This site on a bacterial mannose-1-phosphate guanylyltransferase poses a mixed chemical problem. Its loops present aromatic rings, a cysteine and open backbone groups, while a nearby strand carries acidic side chains. A binder has to cover the nonpolar surfaces while compensating any polar group it takes away from water.

The target sequence is: MIHNLMYIELKTGYCDDGPAWIGYVKTSKTKNTIYFNNHAFQKSIGNYSNYIDIENGDEYWISGLKKKESNRHWAGHGKIMIDQRAVKEYLTLINEQELPLHLFEIVKIEDTFPIERVHKLLNEKRA

The starting design, a helical minibinder of 65 residues, is: SEKLAAQVQEWKDYHALYKSESERLKNSPNIVEVKAAFNKRLYAMADSTVAEHGLTPKEFPEKAR

A model of the two together, with the target as the first chain:
Amino acid sequence: MIHNLMYIELKTGYCDDGPAWIGYVKTSKTKNTIYFNNHAFQKSIGNYSNYIDIENGDEYWISGLKKKESNRHWAGHGKIMIDQRAVKEYLTLINEQELPLHLFEIVKIEDTFPIERVHKLLNEKRA
Amino acid sequence: SEKLAAQVQEWKDYHALYKSESERLKNSPNIVEVKAAFNKRLYAMADSTVAEHGLTPKEFPEKAR
């Protein structure tokens, strides 16, 4: 499995007032599933989302990191929660020395990847 | 306009139904399909309102919040 630093944003429909994270995701061997923060996502392209939580149906925007503009997608706004372990890597990626704390909140994100739970779910849907 | 305000309110009422039904059915085996159906309708209503009144797509979130 591959751990990459990515941007994750909950899409709340046209209101677009969902939280967002910068954190380390885990990708399945087939690359069909992305795991993050006790969630599992699969690609589901909509007008305002590109992933769906396969357990609860919430829509997400998941992308790489932007260098010269906000990572916020479409009408999304508010502080982005960045994993404390990711701050140095993120700053290097965007070529900056300091994290602007009016735009980011540093958080602790637990590495909870529900691999067995999701495999069980997907097998049940195939049956 | 009055029509626009009414259409935004209709969207907000349906969005509230979406939220209450999502909570009521959160442990249902078909919750993903239920939410997809609601979202499809919510986007269609908003897109139609935006097109009818010449809004930009981002103007609707500001009115709906």

Every structure and binding outcome here comes from computation, not from experiment.

In the starting model, binder residues W11 on helix 1, Y43, A46 and D47 on helix 2, and F60 and P61 on helix 3 surround target Y14. Helix 2 also meets the target stretch from N56 to E59, helix 3 lies against target W74, and the binder's terminal R65 reaches target H77. Each round mutates the incumbent, the best design so far, and is judged against it.

## Round 1: K58V, P61L, R65L

Binder K58 rests on target W74 and hydrogen-bonds to its backbone, while P61 touches target Y14, C15 and W74. Binder R65 hydrogen-bonds to target H77 and the backbones of C15 and A75.

The triple substitution is predicted to reduce affinity greatly, and the incumbent stays. No reliable pose emerges. Valine and leucine side chains cannot hydrogen-bond, which may explain the loss, but no one mutation can be blamed.

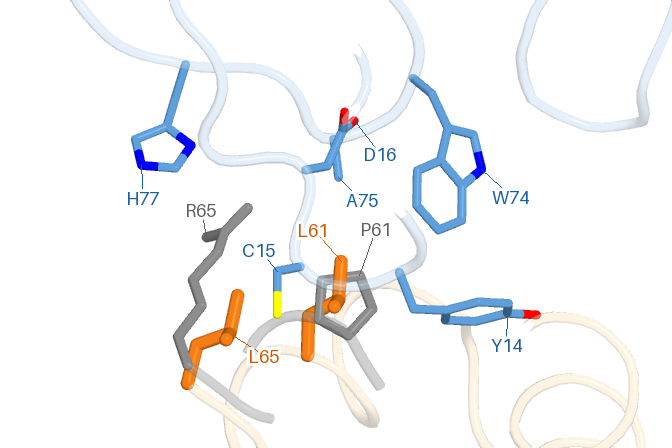
P61L and R65L laid onto the earlier pose, with old side chains gray, new ones orange, and target residues including Y14, C15, W74 and H77 blue. The close-ups each come from a single predicted structure, whose polar contacts are dashed; the text follows the consensus of the predictions, so the two can differ.

## Round 2: I31Q, N39H, R65D

On helix 2, I31 grazes target E55 and N56, and N39 lies against target E59. Binder R65 holds target C15, A75 and H77.

With these mutations in place, predicted binding falls, so they are dropped. Binder Q31 hydrogen-bonds to the backbone of target E55, and H39 to target E59, but D65 finds no lasting partner. Losing the arginine plausibly outweighs the new bonds.

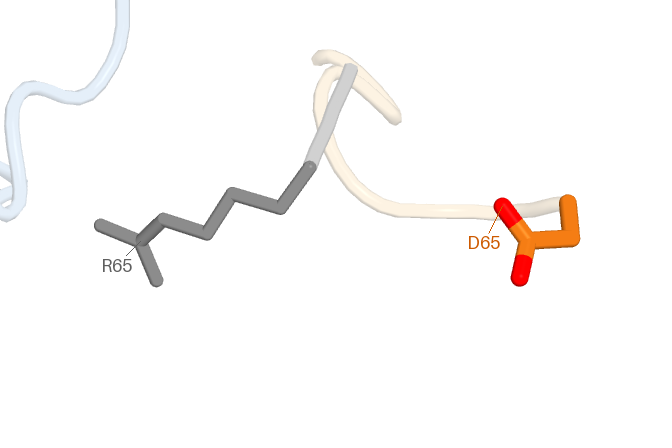
R65D, with the old binder laid onto the new pose and no target residue near enough to draw.

## Round 3: K35V, N39D, F60A

Binder K35 forms a salt bridge with target D58 and a hydrogen bond to the backbone of target N56. Binder N39 touches target E59, and F60 touches target Y14.

The variant's modelled grip is far looser than before, and it is discarded. It has no trustworthy pose. Removing a positive charge and adding a negative one beside target carboxylates is probably costly, as losing the phenyl ring may be.

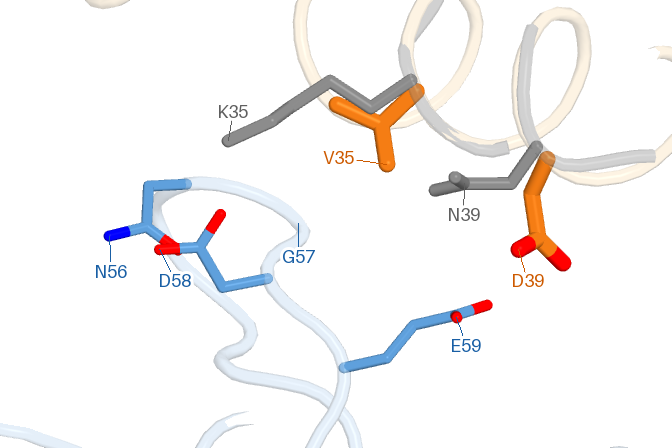
K35V and N39D laid onto the earlier pose, beside target N56, G57, D58 and E59.

## Round 4: A64T

Binder A64, at the end of helix 3, makes no persistent contact with the target.

Upon A64T, the complex is predicted to form about as readily, and the incumbent stands. Threonine finds no steady partner either, which may explain the indifference, although binder P61 and R65 lose some contacts and K58 gains target A75.

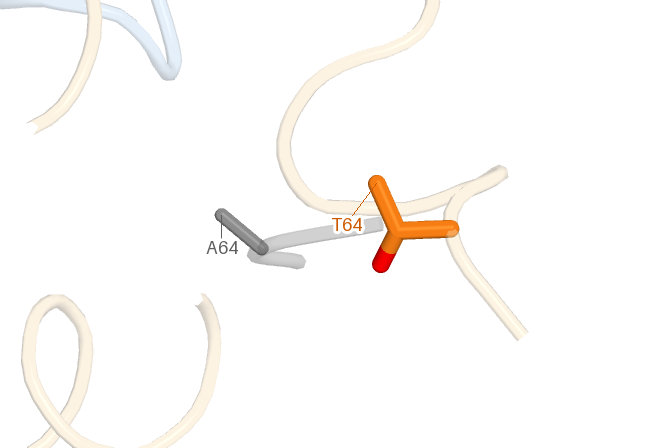
A64T, with the old binder laid onto the new pose and no target residue within drawing range.

## Round 5: Y43L, A46V, R65S

Binder Y43 lies against target G13, Y14 and Y48, and A46 against target Y14. Binder R65 supplies the terminal hydrogen bonds.

Carrying these mutations, the binder is expected to be much weaker than the incumbent, which remains. The model cannot place it with confidence. A lost ring, crowding at target Y14 and a shortened terminal side chain are all possible causes.

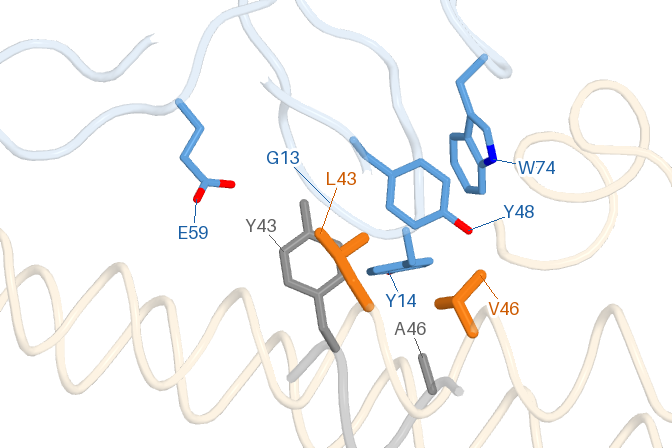
Y43L and A46V near target G13, Y14 and Y48.

## Round 6: D47W

Binder D47, on helix 2, touches target Y14 and hydrogen-bonds to it.

The D47W substitution reduces predicted affinity and is not kept. The indole contacts target Y14, N47 and Y48, but the side-chain hydrogen bond is gone, and the backbone of binder P57 bonds to the tyrosine instead. A small polar partner seems to suit target Y14 better than extra bulk here.

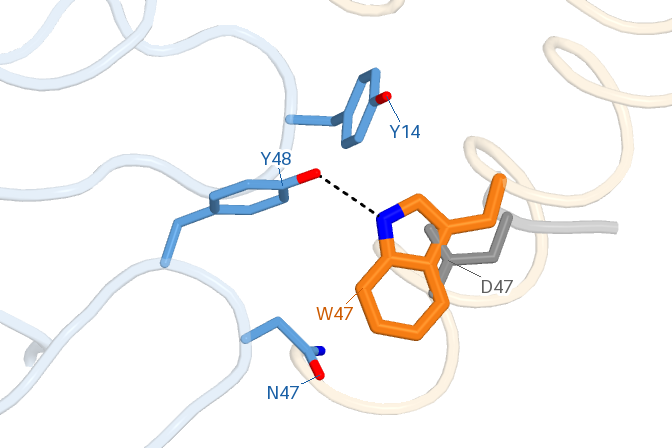
Binder D47W beside target Y14, N47 and Y48.

## Round 7: N39R, D47N, P61A

Binder N39 touches target E59, D47 hydrogen-bonds to target Y14, and P61 contacts target Y14, C15 and W74.

With these mutations in place, computed binding rises, and the variant becomes the incumbent. Binder R39 forms a salt bridge with target E59 and hydrogen-bonds to the backbone of target G57. Binder N47 keeps the bond to target Y14, while A61 touches only target W74. Elsewhere, binder H15 bonds to the backbone of target T12, P57 meets target Y14, and A64 meets target C15. The new charge pair is an attractive explanation, though this round alone cannot isolate it.

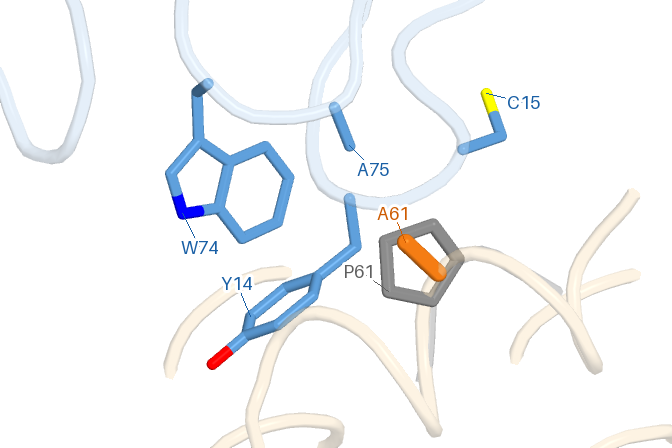
P61A among target Y14, C15, W74 and A75.

## Round 8: W11Y, I31V, R39T

Binder W11 covers target Y14 and C15, I31 skims target E55 and N56, and R39 engages target G57 and E59.

This variant's predicted grip is far looser, so the incumbent holds. Binder Y11 bonds to the backbone of target Y14 but leaves C15, V31 stays marginal, and T39 hardly reaches target E59. Helix 3 also loses packing against target W74 and C15. Both the smaller ring and the missing salt bridge probably contribute.

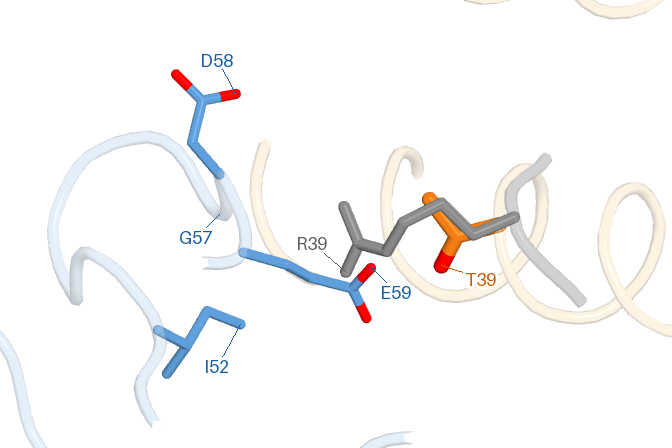
R39T near target I52, G57, D58 and E59.

## Round 9: Y43F, A46E, P57R

In the incumbent, Y43 touches target Y14, N47 and Y48, A46 touches target Y14, and P57 touches target Y14 and W74.

Upon these mutations, the modelled complex forms about as readily, and the incumbent is retained. The pose shifts: binder F43 meets target G46 and N47, E46 hydrogen-bonds to target Y14 and N47, and R57 bonds to the backbone of target N47. Helix 1 gains bonds to target Y48 and E59, while binder W11, H15 and V32 give up earlier contacts. Gains and losses appear to cancel.

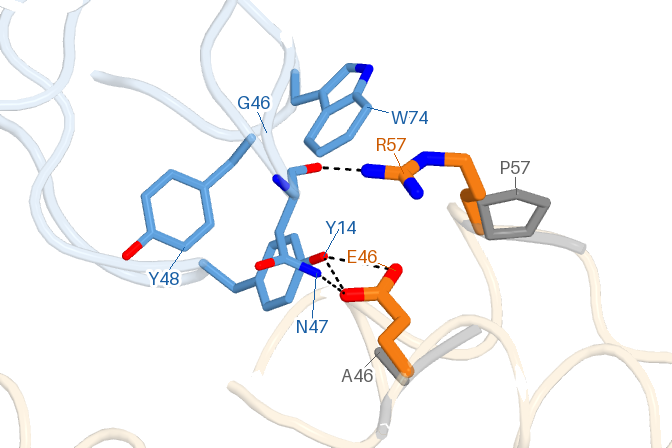
P57R and A46E near target Y14, N47 and W74, with the old binder laid onto the new pose.

## Round 10: R39H

Binder R39 pairs with target E59 and bonds to the backbone of target G57.

Carrying R39H, the binder is predicted to be weaker than the incumbent, so arginine stays. Histidine hydrogen-bonds to target E59 but makes neither the salt bridge nor the backbone bond. Because histidine is shorter and mostly uncharged, this isolated change suggests that reach and positive charge matter here.

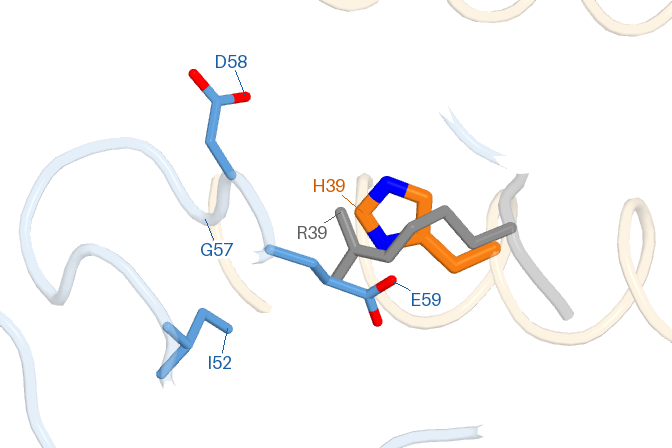
R39H beside target I52, G57, D58 and E59.

## Round 11: W11Q

Binder W11 extends from helix 1 over target Y14 and C15.

The W11Q substitution sharply reduces computed affinity and is dropped. Glutamine only brushes target Y14, binder H15 loses its bond to target T12, and A64 leaves target C15. The broad indole probably both buries this loop and steadies neighbouring contacts.

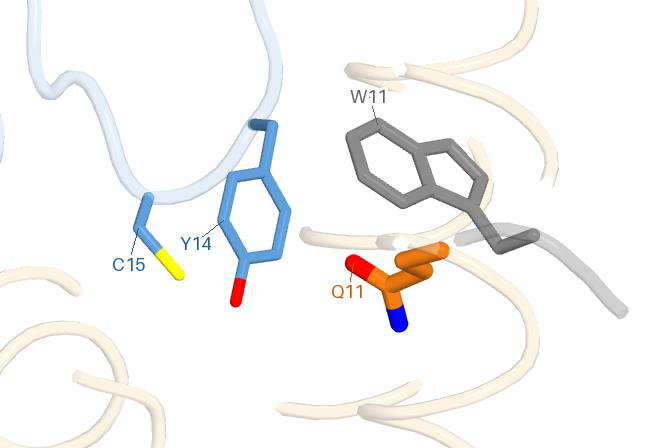
W11Q next to target Y14 and C15.

## Round 12: V32I, N47L, A61G

Binder V32 sits against target G57, binder N47 hydrogen-bonds to target Y14, and A61 touches target W74.

With these mutations in place, predicted binding falls steeply, leaving the incumbent unchanged. There is no dependable pose to inspect. Leucine cannot replace the hydrogen bond, glycine may loosen helix 3, and isoleucine may crowd the target backbone, but their effects cannot be separated.

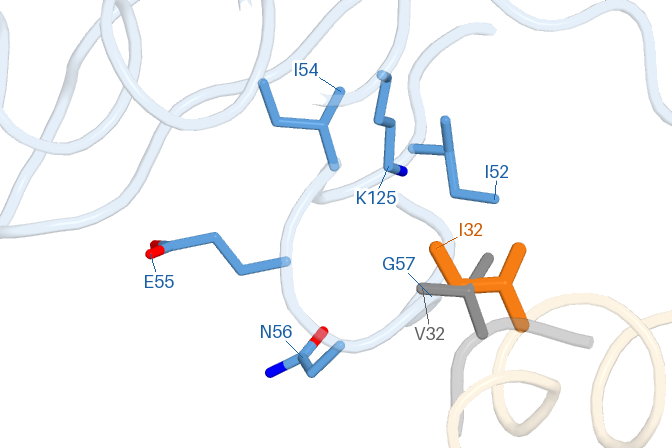
V32I near target I52, I54, N56 and G57.

## Round 13: V50I

Binder V50, on helix 2, only just reaches target Y14.

The V50I variant's predicted grip is tighter than before, making it the incumbent. Isoleucine packs against target Y14, while binder P57 loses its contact with that ring. The extra carbon probably fills a small gap while preserving valine's branching near the backbone.

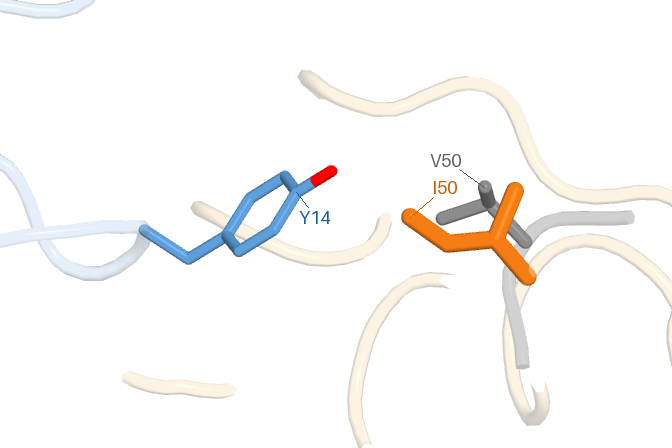
V50I beside target Y14.

## Round 14: A61L

Binder A61, on helix 3, rests against target W74.

Upon A61L, the complex is expected to form less readily, and alanine stays. Leucine touches both target Y14 and W74, but binder H15 loses its bond to target T12 and R65 no longer packs against target H77. The larger side chain may wedge its neighbours away, so an added contact need not be a net gain.

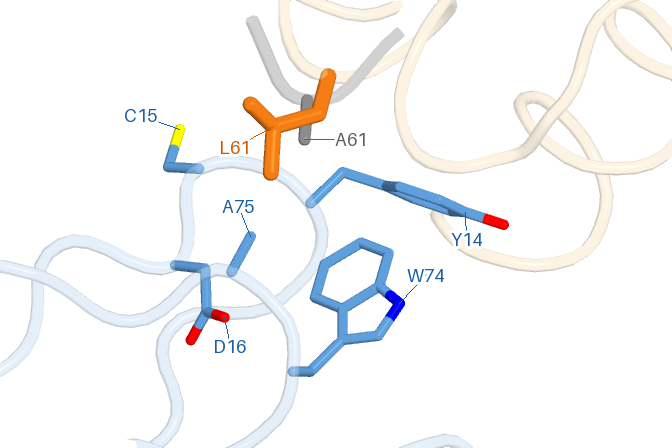
A61L among target Y14, C15, W74 and A75.

## Round 15: V32N, K35T, R65L

Binder V32 touches target G57, and K35 engages target N56, G57 and D58. Binder R65 now hydrogen-bonds to target H77 and the backbone of target A75.

Carrying these mutations, the binder is computed to be far weaker than the incumbent and is set aside. No convincing pose results. Removing positively charged hydrogen-bond donors from separate parts of the interface is a likely cause.

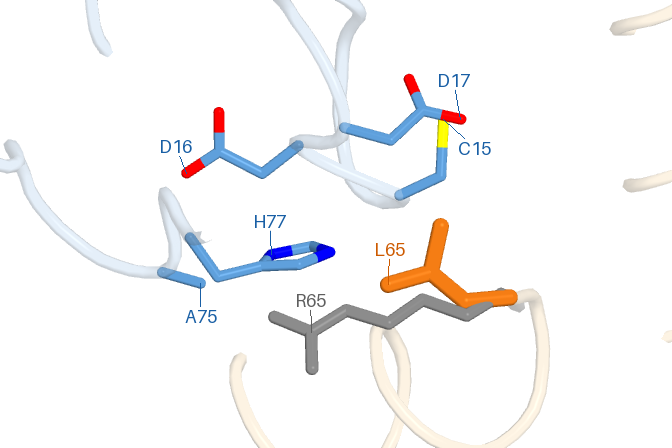
R65L laid onto the earlier pose, near target C15, D16, D17, A75 and H77.

## Round 16: R65V

Binder R65 lies along target H77, bonding to it and to the backbone of target A75.

The R65V substitution greatly reduces predicted affinity, so arginine is retained. Valine makes no stable contact. This single change suggests that the long side chain and its guanidinium group anchor the terminus, consistent with the earlier variants bearing leucine, aspartate or serine here.

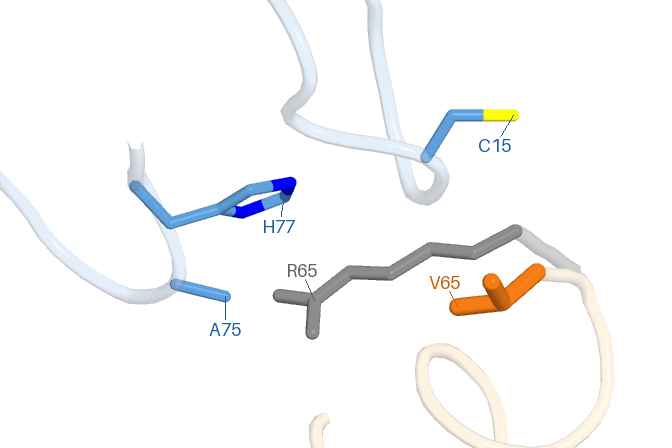
R65V near target C15, A75 and H77.

## Round 17: K35R, P57M, K58M

Binder K35 forms the salt bridge to target D58, while P57 and K58 lean on target W74.

With these mutations in place, modelled binding falls a long way, and the incumbent stays. The pose is too uncertain for contacts to explain why. Arginine preserves the charge at position 35, so its shape or either methionine could be responsible.

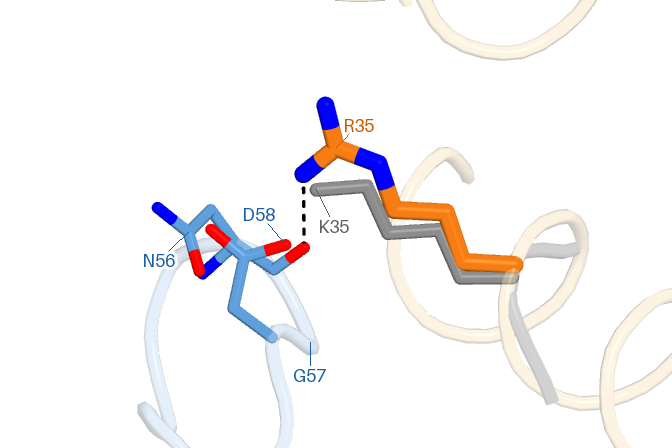
K35R beside target N56, G57 and D58.

## Round 18: Y43L, I50L, A64G

Binder Y43 contacts target Y14, N47 and Y48, I50 contacts target Y14, and A64 contacts target C15.

The variant's predicted grip is much looser, and it is not kept. Binder L43 retains the same partners, but L50 loses steady contact, G64 scarcely meets target C15, and K58 leaves target W74. Leucine and isoleucine are isomers, so shape may matter at position 50, though the lost ring and the flexible glycine could contribute too.

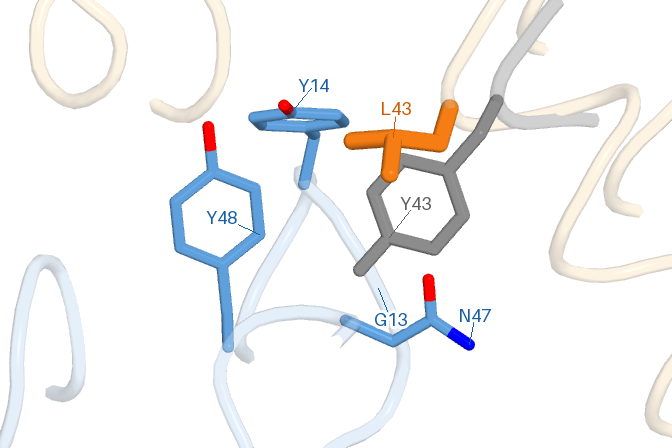
Y43L among target G13, Y14, N47 and Y48.

## The resulting design

The best design by prediction carries N39R, D47N and P61A from round 7 and V50I from round 13.

Its sequence is: SEKLAAQVQEWKDYHALYKSESERLKNSPNIVEVKAAFRKRLYAMANSTIAEHGLTPKEFAEKAR

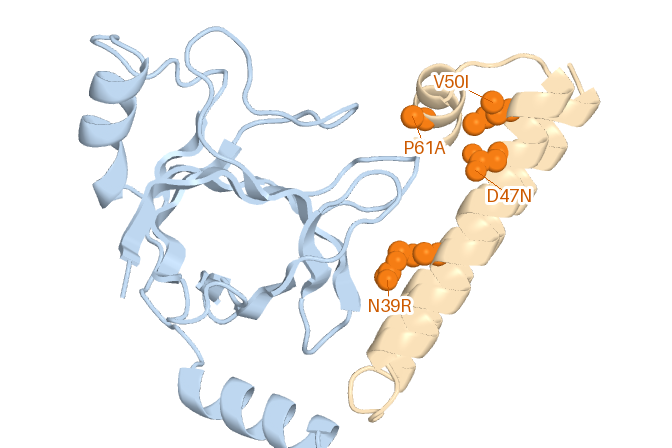
The whole final complex, with the target pale blue, the binder pale orange and the side chains that differ from the start as orange spheres.

## What this target wants

The predictions favor a close enclosure of target Y14. On the binder, that means a broad aromatic at 11, isoleucine at 50 and a small hydrogen-bonding side chain at 47. Binder Y43, A46 and F60 complete the enclosure, though none is tested alone. Against target W74, binder P57 and K58 provide packing, and alanine is preferred to leucine at 61.

They also favor long, positively charged side chains around this core: binder R39 for target E59 and G57, and binder R65 for target A75 and H77. Binder K35 appears to serve target D58 similarly, with V32 packing beside it, although that evidence comes only from combined mutations.

The changes to avoid, by these predictions, are shrinking binder W11, shortening either arginine, and putting bulky side chains at 47 or 61. Glycine in helix 3 is also suspect, though never isolated. Added contacts seem to help only when they leave the main aromatic and charged anchors in place.